Our starting design is a 93-residue minibinder that lays its second and third helices against the strands of a CHRD domain-containing protein from Erythrobacteraceae.

The target's sequence: MIIRSLTSLAALSSLAACSTIDSDTVGFVEATYDAELNGASVVGTGDPDGTAVAQVTVTRDTDAVCYNVWNVRNIGAATGAHIHRGVAGQNGPVVAALEGAEGQGWNGCVERTGLADEILTSGPQQYYVQVHTSDYPNGAIRGQLSID

The starting binder's sequence: NEAIEAFARRLVRRAFDAFLRWRRRNNNNDDDDDGGGSMSRDFSALMTIANSHRREYFSSFSRSYGLSSADERRIQKLLFRYAHRLFVRDRRQ

Modelled complex:
């Protein structure tokens, strides 16, 4: 539950500087997170030989979540790739579908209102990138987002 | 490492210039397709170009500086970060 009263004291402390630049109100918050994808991280049975690397940048100002999944190795034909909400060891819902393919990787941006702020607020460890393949429809390779 | 950062910046600048030429050639389509997810397509195009330039030039740079696979991963991370920064700035204009 997000309680605005917890942040009101910080916001009130900046009232004396309301007529000037306030770093909290001017802030173009941008964070770049990394994920190392492998089969061992999949809940259940993942692809034991598969690997990839993911980078995800969140920008509050543009409300954008941009991604690059690359260095994809030793997986079969991909059927999809996603960002999910879930801590390590647990499955959770898809919050974004990624566009691309295993040969060239997945790169692009998710233009979904609120997702960037959710990731920034909850923290990267609450999210993971997962690639699905025909042989591993419940997930071939997975990695949690982290601060590098 | 200043050499790795300089290399990544040069790659991204060249890729971004090529991306801008690509976008100009496709500008009329973007004007007609406001609902077509143009930000994601454009960023994907930029990254495709940047990755192609990295693959093309990396071996020569690597031989010059004796780079490891960890260094290659660092170059890719910088390439992504720098490309995203240029992309976001361009869209604000």
């Amino acid at each position: 539950m997000i309680i605005r009263s917890l942040t009101s004291l910080a916001a009130l402390s900046s009232l004396a500087a309301c007529s000037t630049i306030d770093s909290d109100t001017v802030g173009f918050v941008e964070a770049t997170y990394d994920a190392e994808l492998n089969g061992a991280s999949v809940v259940g049975t993942g692809d034991p030989d598969g690997t990839a690397v993911a980078q995800v940048t969140v920008t509050r100002d543009t409300d954008a979540v941009c991604y690059n999944v690359w260095n994809v190795r030793n997986i079969g034909a991909a059927t999809g790739a996603h960002i999910h909400r879930g801590v390590a060891g647990q499955n959770g819902p898809v919050v974004a579908a990624l566009e691309g393919a295993e040969g060239q990787g997945w790169n692009g941006c998710v233009e979904r209102t609120g997702l960037a702020d959710e990731i920034l607020t909850s923290g990267p460890q609450q999210y993971y990138v997962q690639v699905h393949t025909s042989d591993y429809p419940n997930g071939a390779i997975r990695g949690q987002l982290s601060i590098d | 490492n200043e050499a790795i950062e300089a290399f990544a910046r040069r790659l991204v600048r060249r890729a971004f210039d090529a991306f801008l030429r690509w976008r100009r050639r496709n500008n009329n389509n973007d004007d007609d397709d406001d609902g077509g997810g143009s930000m994601s397509r454009d960023f994907s195009a930029l990254m495709t170009i940047a990755n192609s330039h990295r693959r093309e030039y990396f071996s020569s740079f690597s031989r010059s500086y004796g780079l490891s696979s960890a260094d290659e991963r660092r170059i890719q991370k910088l390439l992504f970060r720098y490309a995203h920064r240029l992309f976001v700035r361009d869209r604000r204009q």

From helix 2, binder M39, S40 and F43 gather around target C109, while S44 and M47 meet target N107. From helix 3, binder R73 and Q76 rest on target W70, K77 pairs with target D34 and D148, F80 lies across the strands, and H84 hydrogen-bonds to target E30.

Every structure and every effect on binding here comes from computation, not experiment. Each variant is built on the best design so far, the incumbent, and compared with it.

## Variant 1: positions 21 and 73

We change R to E at position 21 and R to L at position 73, and the modelled interaction gets stronger. Position 21, in helix 1, has no lasting target contact either way. Binder R73 lay against target W70, whereas L73 settles on target V53, and binder M47 and N51 now reach W70. Leucine plausibly suits this nonpolar patch, though the mutations are not tested separately. Both carry forward.

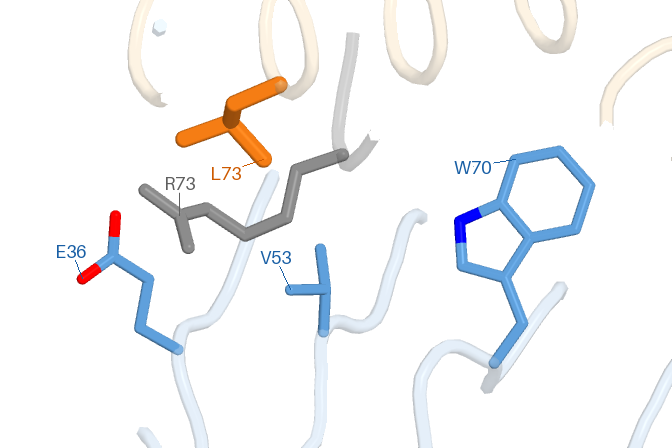
R to L at binder position 73 near target E36, V53 and W70, with the old side chain gray, the new one orange and target residues blue. These views use one predicted model apiece and draw its polar contacts as dashes; the description keeps to bonds found in a majority of the models.

## Variant 2: positions 44, 76 and 89

With S to Y at position 44, Q to F at 76 and R to S at 89, the modelled interaction gets much weaker. No reliable pose emerges. In the incumbent, binder S44 hydrogen-bonds to target N107, Q76 touches target W70, and R89 forms a salt bridge with target D24. Tyrosine may be too bulky for the serine's place.

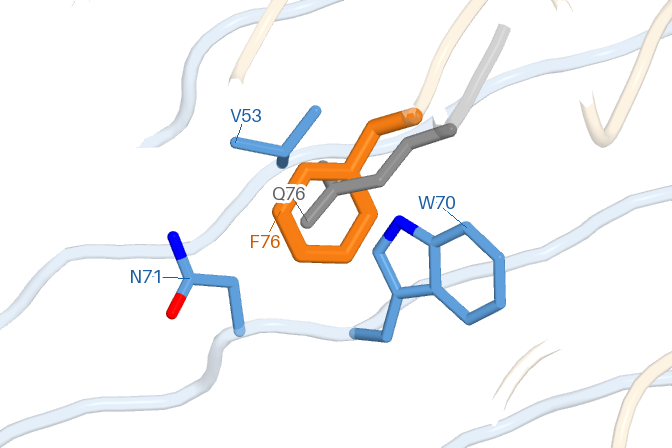
Q to F at binder position 76, with target V53, W70 and N71.

## Variant 3: positions 44 and 84

Next come S to H at position 44 and H to E at 84. The modelled interaction weakens sharply, and the binder cannot be placed with confidence. Again a ring replaces the small serine beside target N107. Binder H84 hydrogen-bonded to target E30, so glutamate there could set like charges against each other.

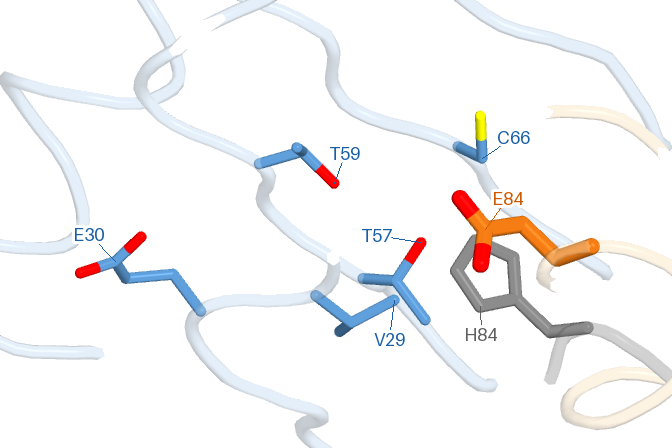
H to E at binder position 84, with target V29, E30, T57, T59 and C66.

## Variant 4: positions 43, 77 and 92

F to L at position 43, K to L at 77 and R to K at 92 leave the modelled interaction far weaker, with no dependable pose. Binder F43 covered target C66, G108 and C109, and leucine offers less surface. Nor can leucine replace the salt bridge from binder K77 to target D34. Position 92, which paired with target D61, keeps its charge.

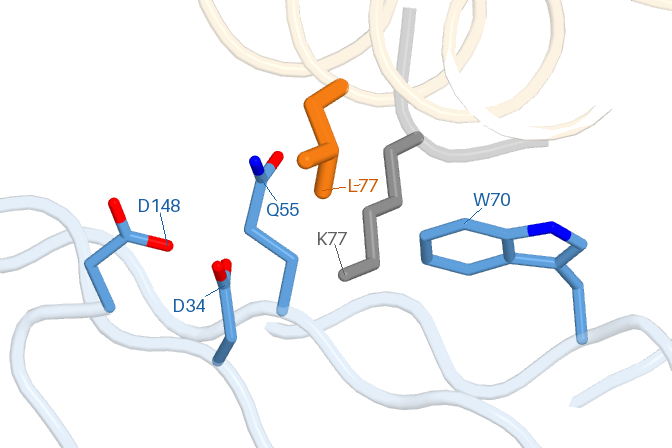
K to L at binder position 77, with target D34, Q55, W70 and D148.

## Variant 5: positions 5, 35 and 54

Now take E to P at position 5, G to L at 35 and R to L at 54: the modelled interaction strengthens. None of the old residues held a steady target contact, and only L54 gains one, against target W70. Binder R55 also reaches W70 as M47 leaves it, N51 hydrogen-bonds to target N68, and Q76 meets target V53. Better coverage of the tryptophan is a likely explanation, though nothing isolates it. This becomes the incumbent, with all three mutations.

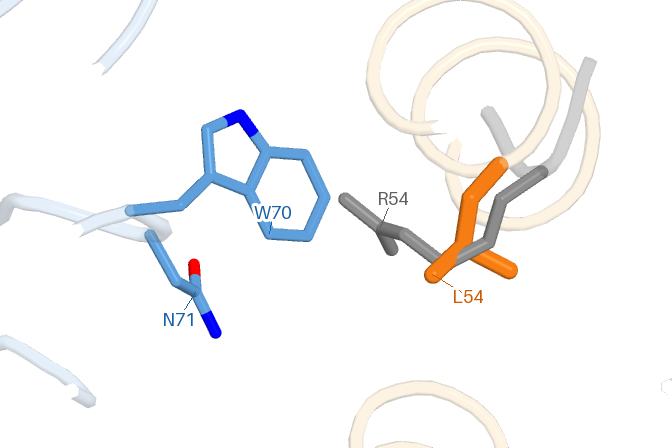
R to L at binder position 54, with target W70 and N71.

## Variant 6: positions 43, 48 and 84

After F to Y at position 43, T to S at 48 and H to R at 84, the modelled interaction is weaker. Binder Y43 keeps the ring's contacts and hydrogen-bonds to target N68. R84 leaves target C66 but gains a salt bridge to target E30 and a hydrogen bond to T59; position 48 loses only a glancing contact. Meanwhile binder N51 lets go of target N68 and W70, so the new polar bonds may come at the expense of existing ones.

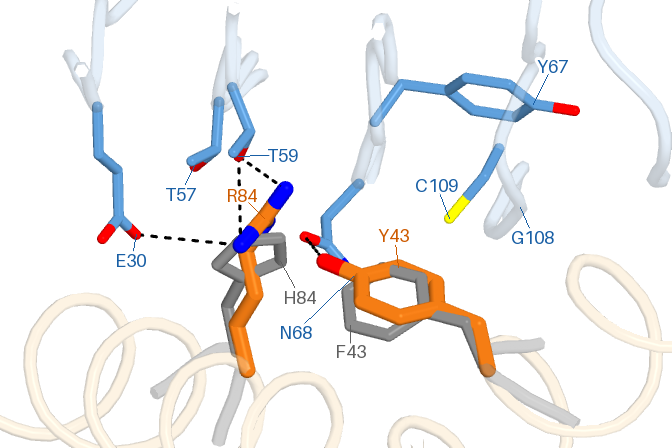
F to Y at binder position 43 and H to R at 84, with target E30, T57, T59, Y67, N68, G108 and C109.

## Variant 7: positions 39, 51 and 54

The mutations are M to F at position 39, N to S at 51 and L to T at 54, and the modelled interaction weakens. Binder F39 adds target A64 to the methionine's contacts with C109 and E111. But S51 and T54 both lose target W70, and the hydrogen bond to target N68 goes too. These smaller side chains probably fall short of their partners.

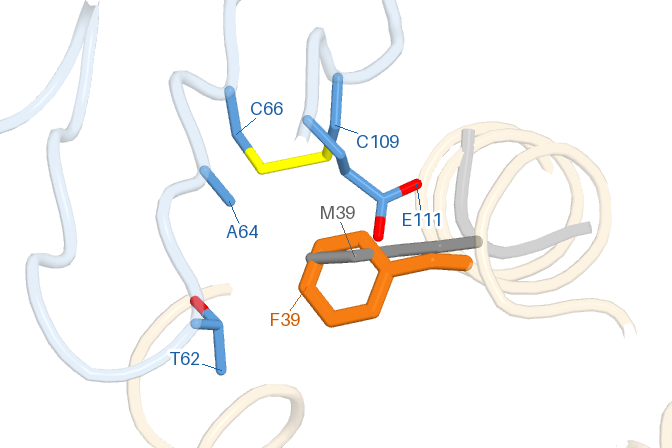
M to F at binder position 39, with target T62, A64, C66, C109 and E111.

## Variant 8: positions 39, 51 and 55

M to Y at position 39, N to E at 51 and R to E at 55 make the modelled interaction much weaker. Binder Y39 spreads onto target T62, A64 and C66, yet neither glutamate holds a contact, and L54 also comes off target W70. Adding negative charge near an already acidic target may be part of the cost.

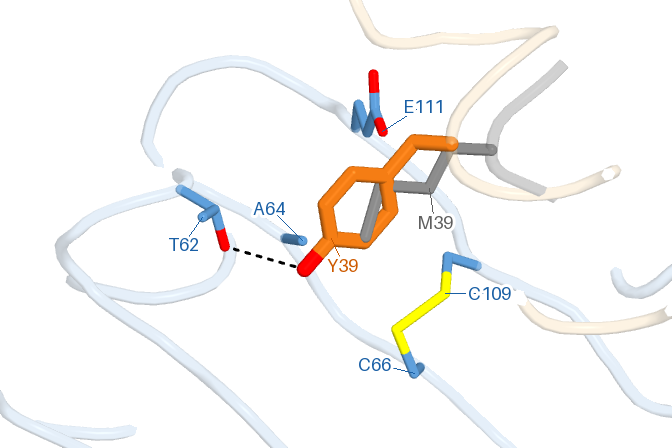
M to Y at binder position 39, with target T62, A64, C66, C109 and E111.

## Variant 9: positions 40, 76 and 77

Here we have S to N at position 40, Q to E at 76 and K to R at 77. The modelled interaction becomes far weaker. Binder N40 still bonds to the backbone of target C109, and R77 keeps the salt bridges to target D34 and E36. E76, however, loses the glutamine's links to target V53, Q55 and N71. The pose shifts and binder M47 and N51 leave target N68, suggesting that similar chemistry does not guarantee the same fit.

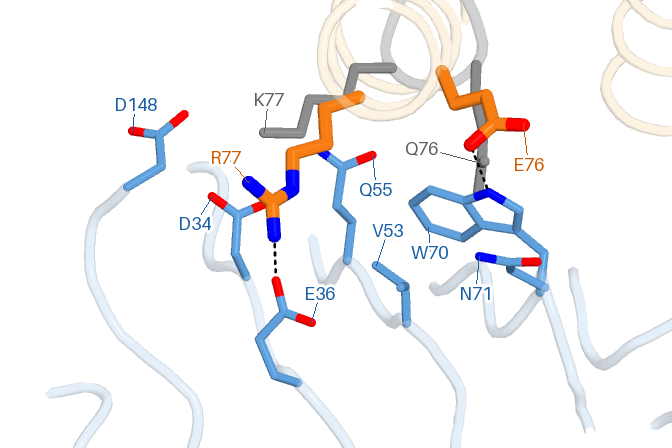
K to R at binder position 77 and Q to E at 76, with target D34, E36, V53, Q55, W70, N71 and D148.

## Variant 10: positions 76 and 84

Changing Q to V at position 76 and H to Q at 84 greatly weakens the modelled interaction. Binder V76 touches only target W70, and its side chain cannot hydrogen-bond to target N71. Q84 keeps target T57 but loses C66. The binder shifts, perhaps because helix 3 has loosened at both places.

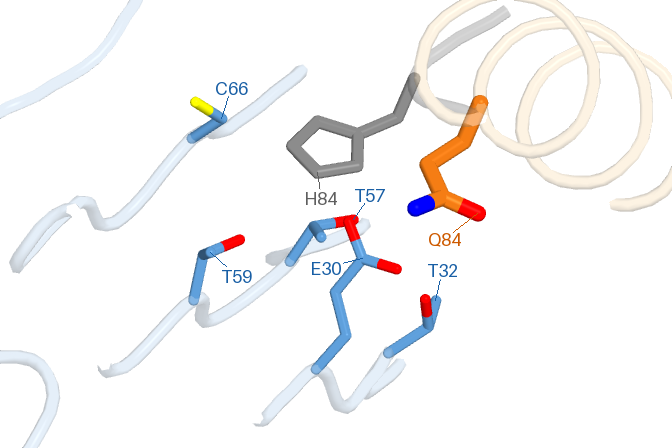
H to Q at binder position 84, with target E30, T32, T57, T59 and C66.

## Variant 11: positions 40, 77 and 80

With S to G at position 40, K to L at 77 and F to L at 80, the modelled interaction turns much weaker and the pose is uncertain. Binder F80 spanned target T32, Q55, V56, T57, Y67 and N68, a broad patch that leucine is unlikely to fill. The charge facing target D34 and E36 also goes, as does the serine side chain beside target C109.

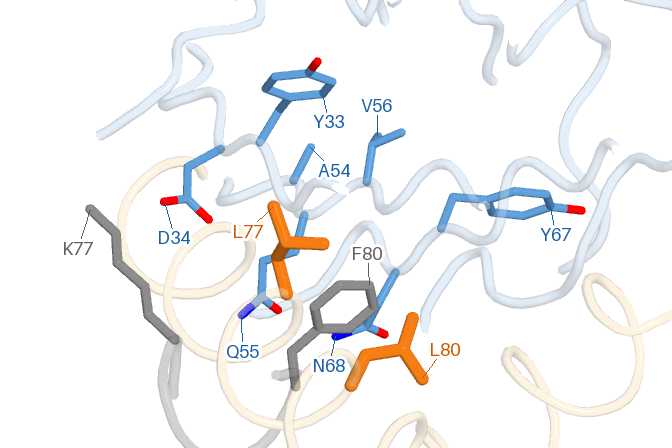
F to L at binder position 80 and K to L at 77, laid onto the incumbent's pose, with target Y33, D34, A54, Q55, V56, Y67 and N68.

## Variant 12: positions 39 and 84

M to I at position 39 and H to N at 84 give a far weaker modelled interaction. Binder I39 only grazes target C109 and E111, where methionine sat firmly, and N84 retains target T57 without C66. The pose moves, and binder Q76 loses target V53 and Q55. Both replacements may lack reach.

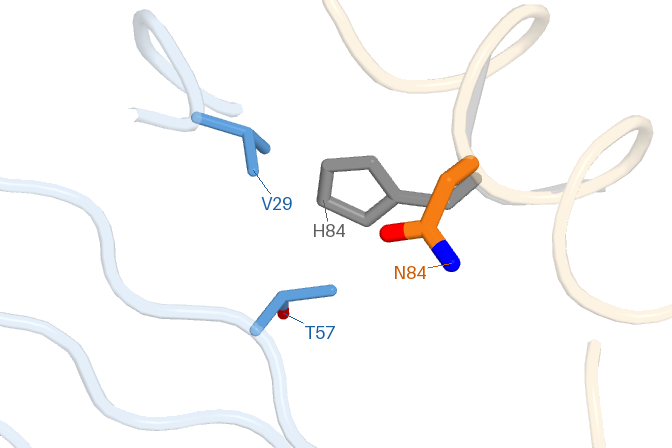
H to N at binder position 84, with the old binder laid onto the new pose and target V29 and T57 drawn.

## Variant 13: positions 43, 48 and 55

Consider F to P at position 43, T to N at 48 and R to Y at 55. The modelled interaction is much weaker, and the binder adopts a different pose. P43 abandons target C66, G108 and C109 and just brushes E111; proline probably also disturbs helix 2. Binder N48 gains a hydrogen bond to target N107, while position 55 loses target W70.

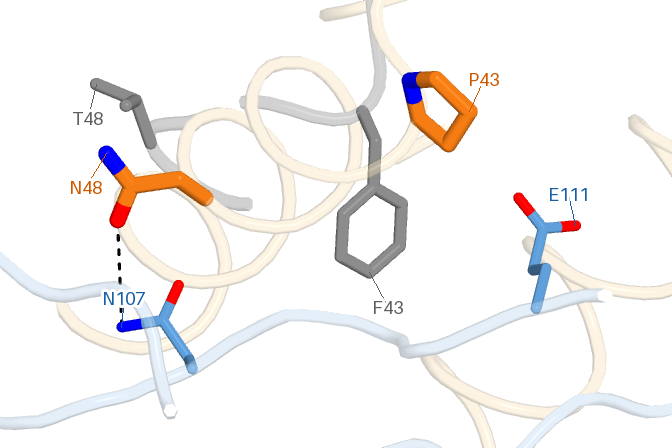
F to P at binder position 43 and T to N at 48, with the old binder laid onto the new pose and target N107 and E111 drawn.

## Variant 14: positions 47, 77 and 80

Under M to S at position 47, K to D at 77 and F to N at 80, the modelled interaction weakens drastically, and no trustworthy pose remains. Small polar residues replace binder M47, which lay on target N68 and N107, and the broad ring of F80. Aspartate at 77 would likely be repelled by target D34 and E36.

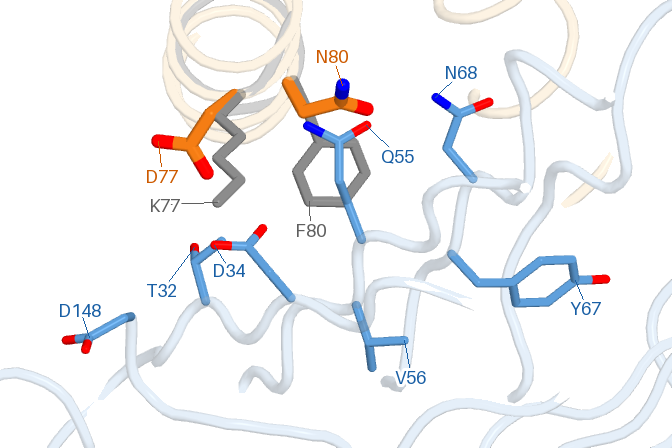
F to N at binder position 80 and K to D at 77, laid onto the incumbent's pose, with target T32, D34, Q55, V56, Y67, N68 and D148.

## Variant 15: positions 36 and 51

We change G to L at position 36 and N to L at 51, and the modelled interaction gets far weaker. Binder G36 skimmed target E111 and R112; neither leucine makes a lasting contact. The pose shifts, with binder L54 leaving target W70 as K77 and F80 move onto it. The lost hydrogen bond from N51 to target N68 may have helped position helix 2.

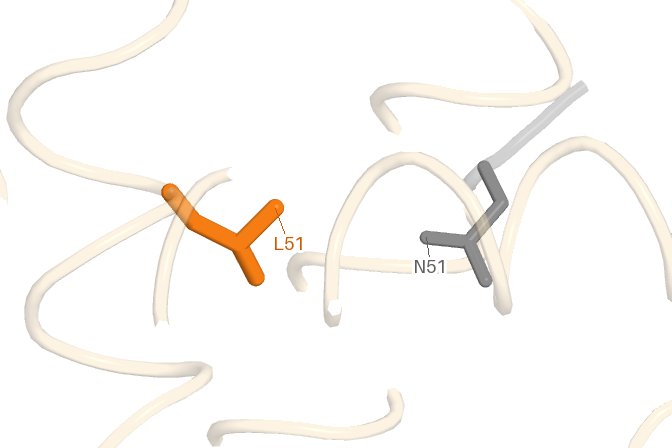
N to L at binder position 51, with the old binder laid onto the new pose and no target residue near enough to draw.

## Variant 16: positions 80, 81 and 92

F to M at position 80, R to I at 81 and R to L at 92 weaken the modelled interaction severely, leaving the placement unresolved. Binder R81 and R92 made only light contact with target T32 and D61 respectively. Suspicion therefore falls on losing the flat ring of F80, although removing positive charge could matter too.

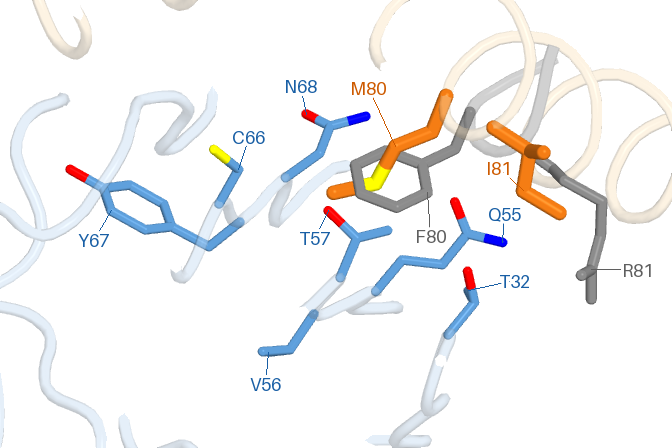
F to M at binder position 80 and R to I at 81, with target T32, Q55, V56, T57, C66, Y67 and N68.

## Variant 17: positions 14 and 38

With R to A at position 14 and S to A at 38, the modelled interaction is essentially unchanged. That fits their locations, in helices 1 and 2, with no steady target contact before or after. The incumbent stays.

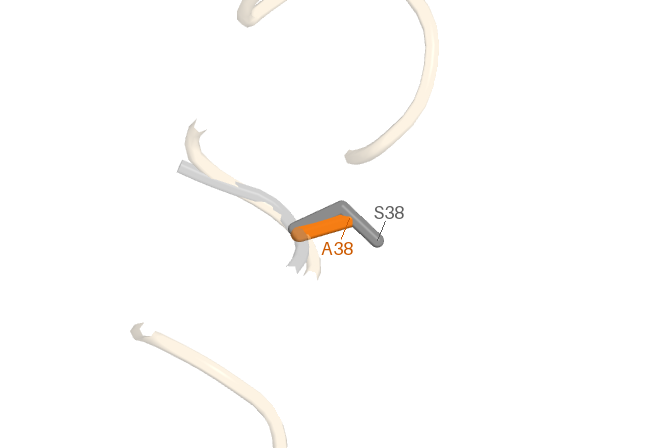
S to A at binder position 38, with no target residue near enough to draw.

## The resulting design and its interface

The best design is variant 5, which carries P5, E21, L35, L54 and L73. Its modelled interaction is far stronger than the starting design's, and its interface is predicted with confidence.

Its sequence: NEAIPAFARRLVRRAFDAFLEWRRRNNNNDDDDDLGGSMSRDFSALMTIANSHLREYFSSFSRSYGLSSADELRIQKLLFRYAHRLFVRDRRQ

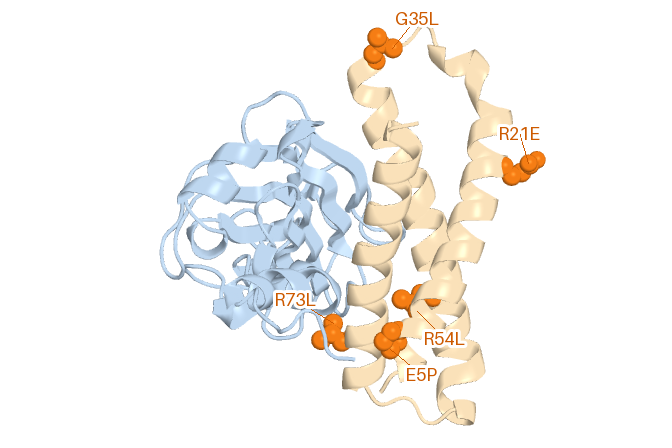
The final complex, with the target pale blue, the binder pale orange and side chains that differ from the start as orange spheres.

So what does this target want? Mutations always came in groups, so each preference is an inference. On binder helix 2, the predictions favor methionine at 39 and phenylalanine at 43 over the patch around target C109, small serines at 40 and 44 hydrogen-bonding to target C109 and N107, and methionine at 47 against target N68 and N107. Around target W70 and V53, they favor leucines at binder 54 and 73, supported by R55 and by the hydrogen-bonding amides of N51 and Q76. Along helix 3, they favor lysine at 77 facing target D34 and E36, phenylalanine at 80 across the strands, and histidine at 84 on target T57 and C66.

The predictions argue against shrinking the phenylalanines, putting rings at 44 or proline at 43, removing the positive charge at 77, and adding acidic residues to the binding face. They also discourage gaining a contact in one place at the cost of those around target N68 and W70.